Side-chain edits at the interface of a minibinder and a type VII secretion protein

The target was a type VII secretion protein from Actinomycetaceae, or possibly one domain of it. Its binding site ran along two helices and the loop between them, a largely nonpolar surface interspersed with serines and threonines.

Target sequence: MSLVVDTAEAHKAASEAHSTAASIRSVTLNAPQGTGRSAAACSSFTTALQESIAAAGKQVETFASGMDTAIKTFTQVDTTHQGQFSSTYTQQP

Starting sequence of the 72-residue minibinder: TEEEEFEKAIKKLAKQIAEELKKLKEKNPDALSALSPLQIPEKLGKAFEKADGKPSGSFPKEILEEISDELS

Folding the sequences together gives this model.
């Protein structure tokens, strides 16, 4: 069973996910100027949208970091699965 | 006049939102797709209803549709 088949492709996917998170977090909305209750409602709307976009960016960033960790973990598991044989047979000639 | 100011503010918001989402789509389509699961149009519509006290209906249908189109 192969846990990680293509490390280069996995790193590329993680890098693209990090870039996607950065792109989402770069979105900036400006509340419209106005008077009265209409301006307040539109400002609340703009703020809620910015918060939702920021949350999405954070979720993607968390996903991307999870990919990085999974790649390292799968590599470590593969090494551990082979076991240890350095100290148990030190009978060098 | 209050209704006119309200419509102007909504149209300005719709233009800004649509413009930002179009830029995001051109730069990074995956970023736009990542926003789709957040159901932003539904959440913003509900937030606006709470602020204005109106039930969902005519406001802000055009804004939500433009945002949904960009997020789809």

All structures and effects on binding were computed, and none was measured. In the starting model, the binder's first helix lay along the target from Arg37 and Cys42 to Val27 and Ser23, its short second helix met target Ile24, and its third faced target Phe45, Leu49 and Ser52. In each round, a script edited the best binder so far, termed the incumbent.

Round 1 combined Gln16Lys and Leu35Ile. Gln16 had hydrogen-bonded to the backbone of target Asn30, and Leu35, in a loop, had rested on target Ile53. Predicted affinity was lower, and the starting design was retained. The variant could not be placed reliably, so disruption of the hydrogen bond remained only a possible cause.

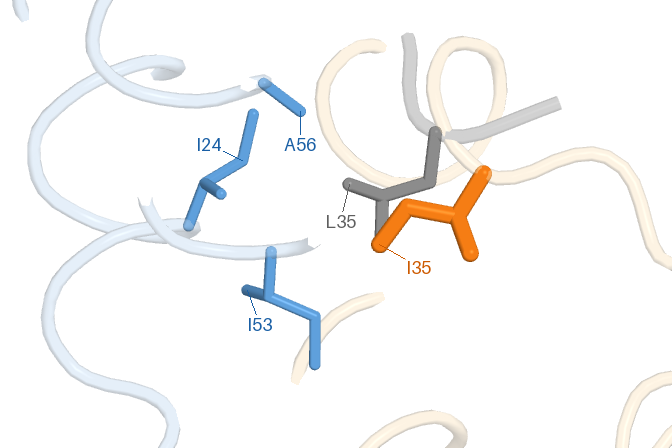
Leu35Ile overlaid on the incumbent's pose near target Ile24, Ile53 and Ala56, with the old side chain gray, the new one orange and target residues blue. Throughout, dashed lines are the polar contacts of just the one model drawn; the description keeps to bonds found in a majority of the models.

Round 2 introduced Glu5His, Glu20Tyr and Leu24Gln along the first helix. Glu5 had hydrogen-bonded to target Thr35, Glu20 had touched target Val27 and Leu29, and Leu24 had met target Ser23 and Val27. The variant had lower predicted affinity and was discarded. Its binding geometry was uncertain, and no single edit could be blamed.

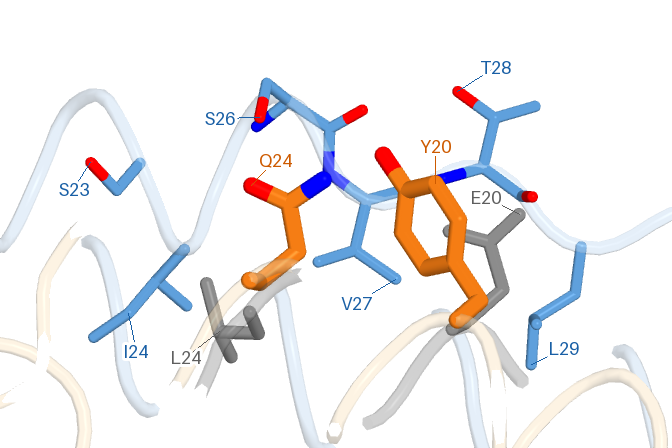
Glu20Tyr and Leu24Gln overlaid on the incumbent's pose, beside target Ser23, Val27 and Leu29.

Round 3 made one edit per helix: Ala9Leu, Ala34Val and Lys43Met. Ala9 had touched target Cys42, Ala34 had only grazed target Ile24, Ala56 and Val60, and Lys43 had lacked a consistent partner. Predicted affinity was higher, and this design became the incumbent. Leu9 reached target Ser38 and Ala39 as well as Cys42, Val34 settled against target Ile24 and Val60, and Met43 met target Ser52. Added nonpolar surface probably filled gaps at the interface, although the three contributions could not be separated.

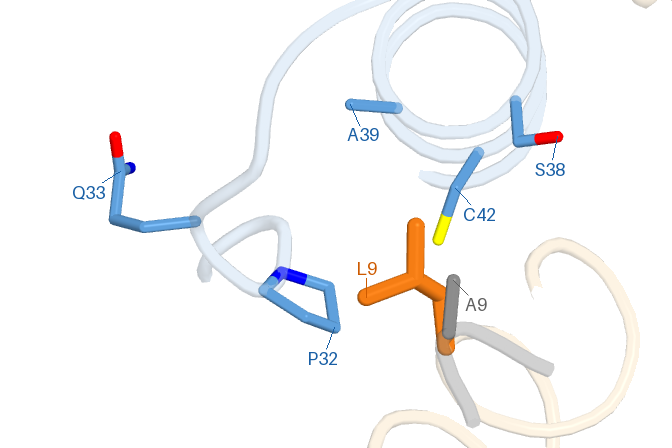
Ala9Leu with target Pro32, Ser38, Ala39 and Cys42.

In round 4, the edits were Leu9Phe, Leu13Phe and Glu20Gln. Leu9 had covered target Ser38, Ala39 and Cys42, Leu13 had sat among target Pro32, Phe45 and Thr46, and Glu20 had touched target Val27. A much lower predicted affinity ruled the variant out. No dependable bound structure emerged, but two aromatic rings a helical turn apart may have been too bulky for this surface.

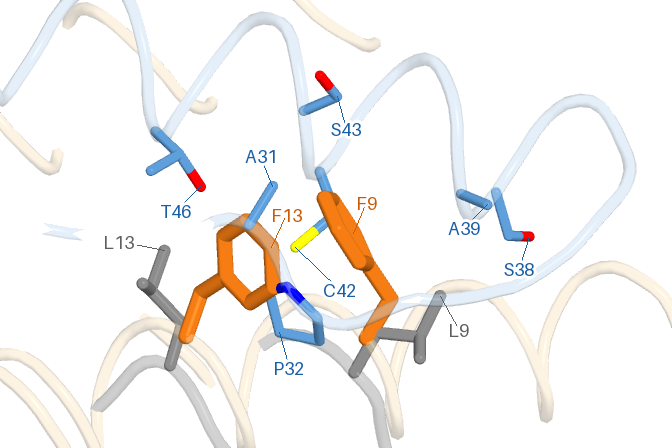
Leu9Phe and Leu13Phe overlaid on the incumbent's pose, near target Pro32, Ser38, Cys42 and Thr46.

Round 5 paired Glu5Asp with Ile10Glu, replacing first-helix residues that had lain against target Ser38 and Phe45, respectively. Computed affinity was lower, and neither edit was kept. Neither new side chain held a steady contact, and binder Phe48 also lost touch with target Phe45. Aspartate was perhaps too short to reach, while a carboxylate was probably a poor neighbour for the nonpolar ring.

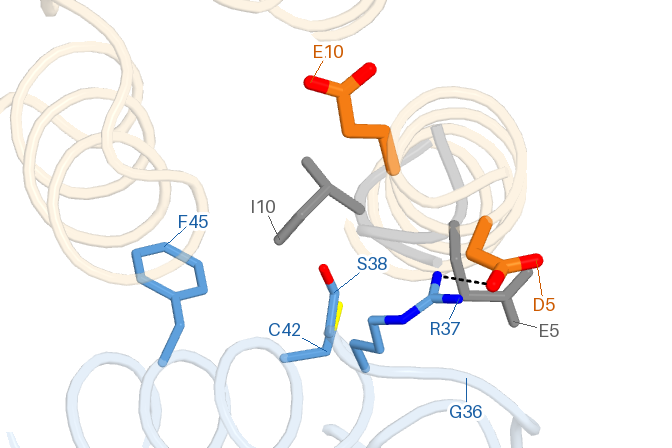
Glu5Asp and Ile10Glu with target Ser38, Cys42 and Phe45.

Round 6 tested Leu13Pro alone, in the middle of the first helix, where leucine had contacted target Pro32, Phe45 and Thr46. Predicted affinity was far lower, so the incumbent stood. The complex could not be modelled with confidence. Proline lacks the amide hydrogen needed for helical hydrogen bonding, and probably distorted the helix besides removing leucine's packing.

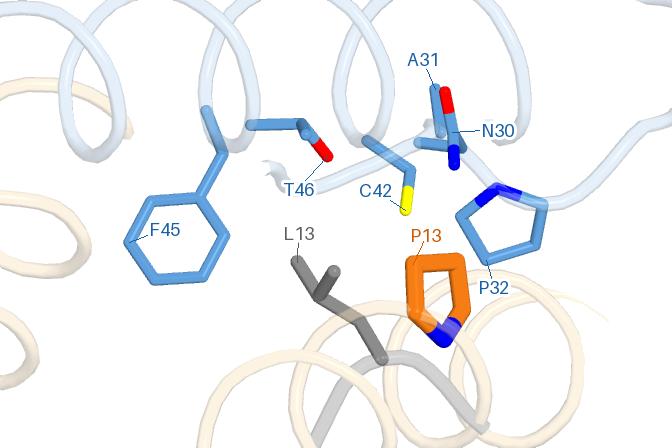
Leu13Pro overlaid on the incumbent's pose, among target Pro32, Phe45 and Thr46.

Round 7 applied Ile17Leu one turn further along, where isoleucine had bridged target Leu29 and Leu49. This edit gave higher predicted affinity and was carried forward. Leu17 retained only target Leu29, but binder Phe6, Leu9 and Leu13 gained contacts with target Cys42, Pro32 and Leu29, respectively. Leucine branches further from the backbone and favors helices more than isoleucine does, which may have helped the whole helix settle onto the target.

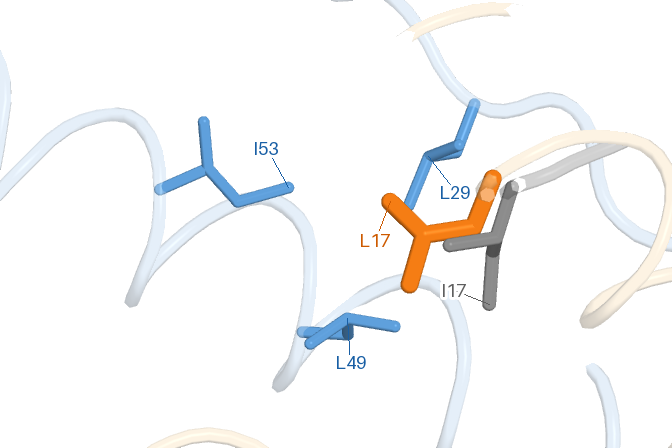
Ile17Leu with target Leu29, Leu49 and Ile53.

Round 8 examined Phe48Leu in the third helix, where the binder's ring had rested against target Phe45. Modelled affinity was lower, and phenylalanine stayed. Leu48 still touched target Phe45, now joined by binder Leu44, while binder Leu13 lost target Leu29. The broader aromatic surface probably suited target Phe45 better, even though either side chain could reach it.

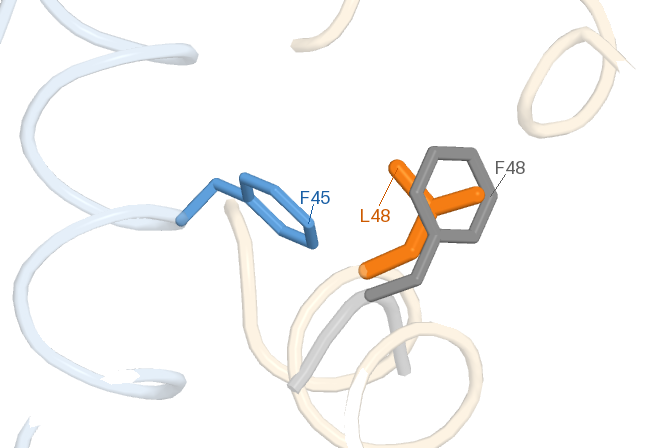
Phe48Leu beside target Phe45.

Round 9 brought together Ile10Ser, Lys27His and Met43Phe. Ile10 had touched target Phe45, Lys27 had met target Ser23 and hydrogen-bonded to Ser26, and Met43 had spanned target Ser52 and Ile53. The set was rejected for lower predicted affinity. Ser10 scarcely reached the target, His27 had no stable partner, and Phe43 kept only target Ser52. Any of these losses could have contributed.

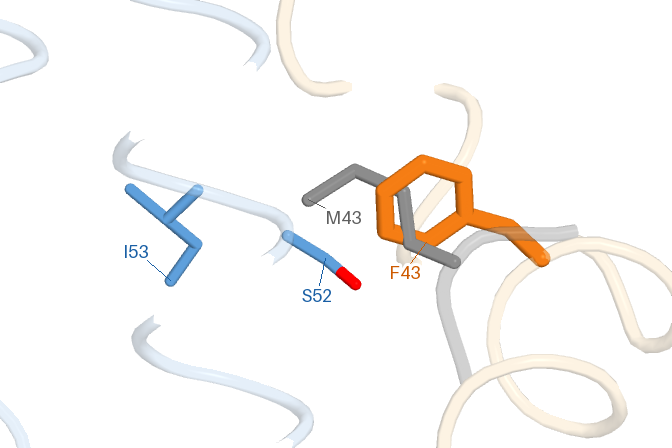
Met43Phe with target Ser52 and Ile53.

Round 10 introduced Leu13Tyr and Leu24Tyr. Leu13 had been surrounded by target Leu29, Pro32, Phe45 and Thr46, while Leu24 had touched target Ser23. Predicted affinity came out much lower, and both leucines were retained. No reliable pose was obtained. As in round 4, a large ring at binder position 13 may have crowded the interface, though neither round isolated that edit.

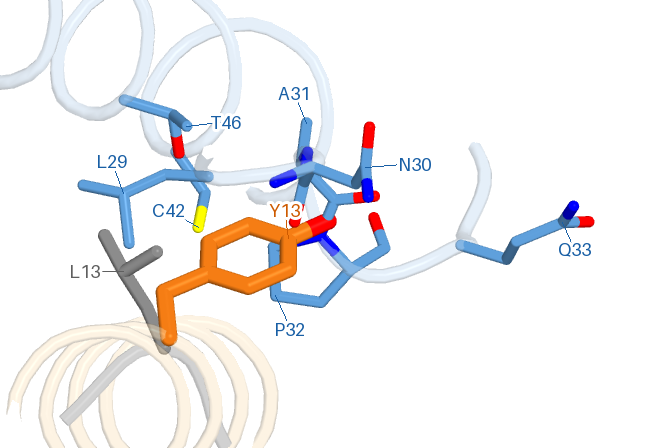
Leu13Tyr overlaid on the incumbent's pose, near target Leu29, Pro32 and Thr46.

Round 11 comprised Leu9Met, Leu44Val and Asp52Met. Leu9 had contacted target Pro32, Ser38, Ala39 and Cys42, Leu44 had touched target Leu49, and the loop residue Asp52 had made a backbone hydrogen bond to target Ser44. With predicted affinity lower, the incumbent remained. Met9 added target Gly34, Val44 shifted to target Phe45, and Met52 exchanged the hydrogen bond for contact with target Ala41. Losing that bond, or immobilizing flexible methionines, may have outweighed the added packing.

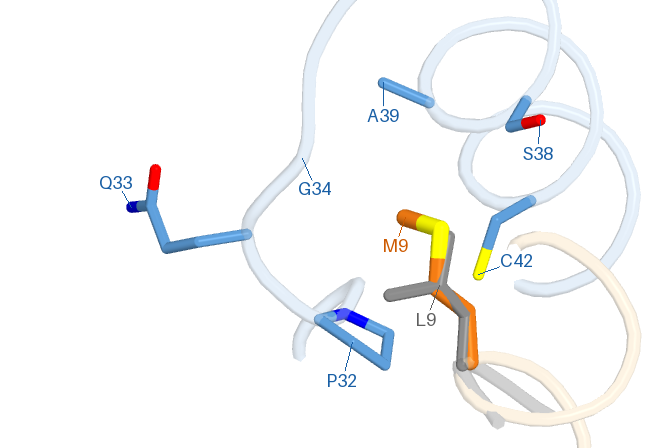
Leu9Met with target Pro32, Gly34, Ser38, Ala39 and Cys42.

Round 12 paired Leu13Val with Asp30Ala. Leu13 had touched target Leu29, Pro32, Phe45 and Thr46, and Asp30, in the second helix, had lain near target Glu16. Predicted affinity was higher, and both edits entered the incumbent. Val13 kept all those partners except target Leu29, while Ala30 just brushed target Thr20. Relief of repulsion between the two carboxylates was a plausible cause, although a better fit of the compact valine was also possible.

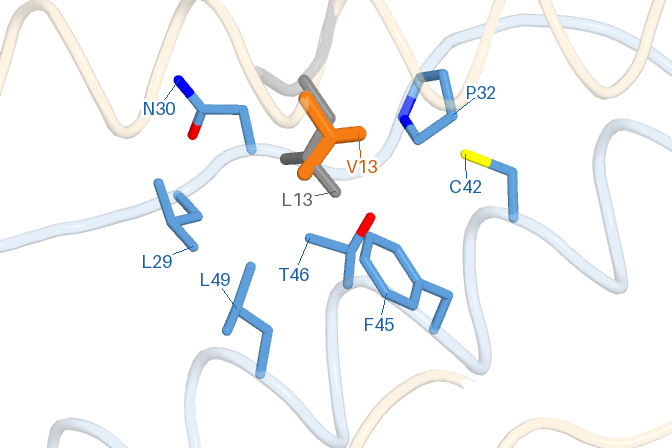
Leu13Val among target Leu29, Pro32, Phe45 and Thr46.

Round 13 made the edits Glu2Arg, Ala30Val and Leu44Gln. Glu2 had lain against target Arg37 with a backbone hydrogen bond to Ser38, Ala30 had grazed target Thr20, and Leu44 had covered target Phe45 and Leu49. Computed affinity was far lower, and the variant was dropped. Arg2 kept the hydrogen bond but left target Arg37, Val30 gained nothing, and Gln44 disengaged. Binder Asn28 also lost its hydrogen bond to target Ser23. Repulsion between the arginines and a polar amide facing a hydrophobic patch were both plausible costs.

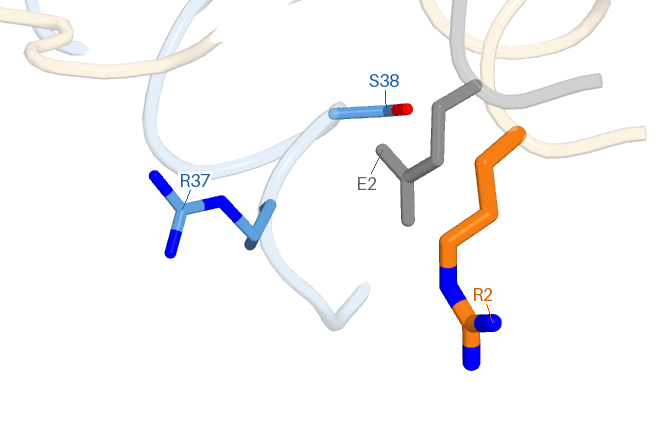
Glu2Arg beside target Arg37 and Ser38.

Round 14 altered two loop residues through Asn28Asp and Lys54Leu. Asn28 had touched and hydrogen-bonded to target Ser23, whereas Lys54 had only skimmed target Arg37 and Ala41. The pair gave lower predicted affinity and was not kept. Asp28 hydrogen-bonded to the backbone and side chain of target Thr20 but no longer to Ser23, and Leu54 hardly reached target Ala41. The lost bond or an exposed leucine may have been responsible.

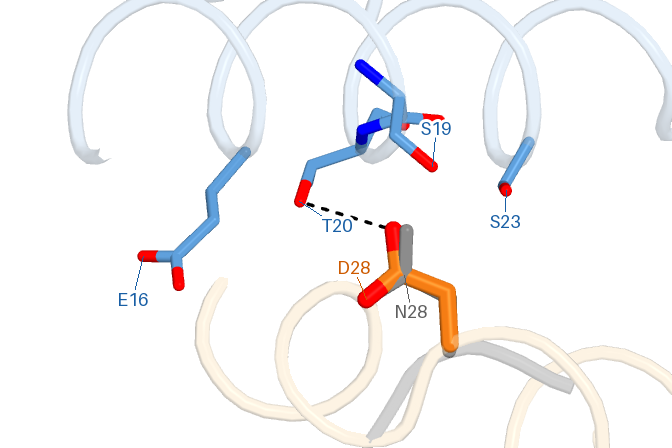
Asn28Asp with target Glu16, Ser19, Thr20 and Ser23.

Round 15 combined Asn28Asp with Pro41Lys and Leu44Val. Asn28 had hydrogen-bonded to target Ser23, Pro41 had made no regular target contact, and Leu44 had touched target Phe45 and Leu49. Predicted affinity was higher, making this design the incumbent. Asp28 hydrogen-bonded to both target Thr20 and Ser23, as well as to the Thr20 backbone. Lys41 found no steady partner, and Val44 kept only target Phe45. The fuller polar network may have helped, as may removing proline from the third helix. Since Asn28Asp and Leu44Val had each appeared in a rejected variant, neither could be credited alone.

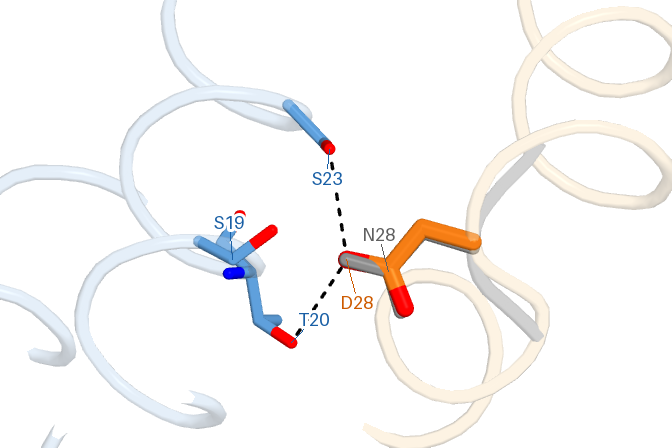
Asn28Asp with target Ser19, Thr20 and Ser23.

Round 16 tested Asp28Arg, Ala30Leu and Ala47Val. Asp28 had hydrogen-bonded to target Thr20 and Ser23, Ala30 had brushed target Thr20, and Ala47 had sat against target Phe45 and Leu49. Much lower predicted affinity left the incumbent in place. Arg28 touched target Ser19 and Thr20 without hydrogen bonding, Leu30 met target Thr20, and Val47 traded target Leu49 for Ala48. The larger side chains probably disturbed neighbouring packing as well as the polar network, since binder Val34 lost target Ile24 and binder Met43 lost target Ile53.

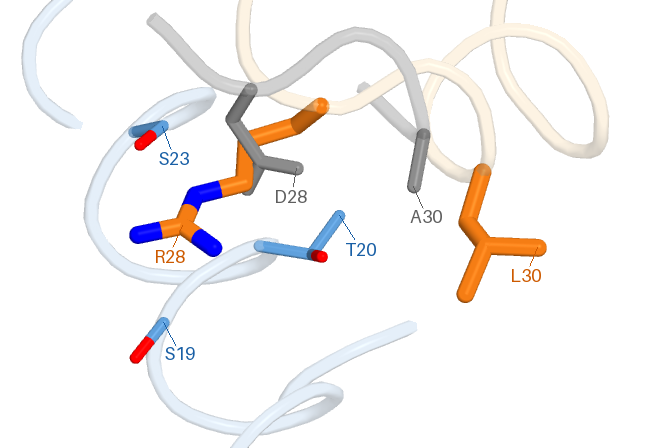
Asp28Arg and Ala30Leu with target Ser19, Thr20 and Ser23.

Round 17 consisted of Glu2Asp, Ile10Val and Met43Lys. Glu2 had hydrogen-bonded to target Ser38, Ile10 had touched target Cys42 and Phe45, and Met43 had spanned target Ser52 and Ile53. Predicted affinity was far lower, and the edits were discarded. Asp2 formed a salt bridge with target Arg37, but Val10 lost target Cys42 and Lys43 lost target Ile53. Reduced hydrophobic packing probably outweighed the new charge pair.

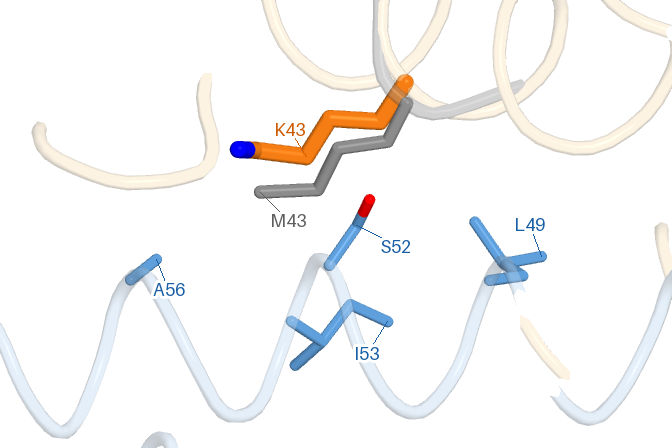
Met43Lys with target Leu49, Ser52, Ile53 and Ala56.

The best design overall came from round 15, and its predicted affinity was much higher than that of the start, with a confidently modelled interface. It carried Ala9Leu, Leu13Val, Ile17Leu, Asn28Asp, Asp30Ala, Ala34Val, Pro41Lys, Lys43Met and Leu44Val.

Final sequence: TEEEEFEKLIKKVAKQLAEELKKLKEKDPAALSVLSPLQIKEMVGKAFEKADGKPSGSFPKEILEEISDELS

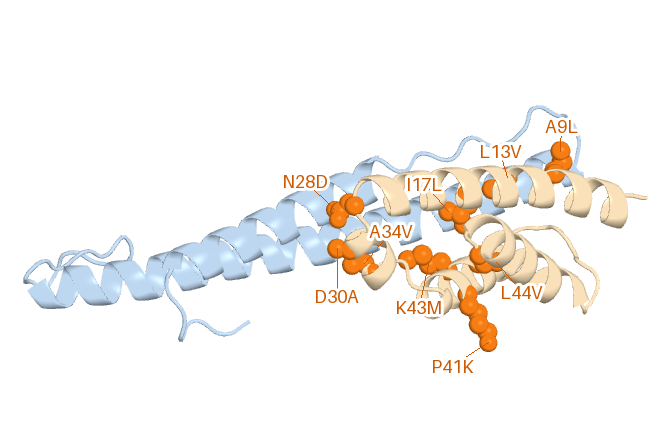
The final complex, with the target pale blue, the binder pale orange and side chains that differ from the start as orange spheres.

Taken together, the predictions favored a closely fitted hydrophobic face around target Phe45, formed by binder Ile10, Val13, Val44, Ala47 and Phe48. Moderately sized nonpolar residues extended it, with Leu9 against target Pro32 and Cys42, Val34 against target Ile24 and Val60, and Met43 against target Ser52 and Ile53. At the margins, they favored hydrogen bonds from binder Glu2 to target Ser38, Gln16 to the target Asn30 backbone, and Asp28 to target Thr20 and Ser23, with a small neutral residue at binder position 30.

The firmest predicted preferences came from single edits to the binder: leucine over isoleucine at 17, phenylalanine over leucine at 48, and no proline at 13. Combined edits argued more tentatively against aromatic rings at 9 and 13, polar or charged residues at 10, 43 and 44, and arginine at 2 and 28.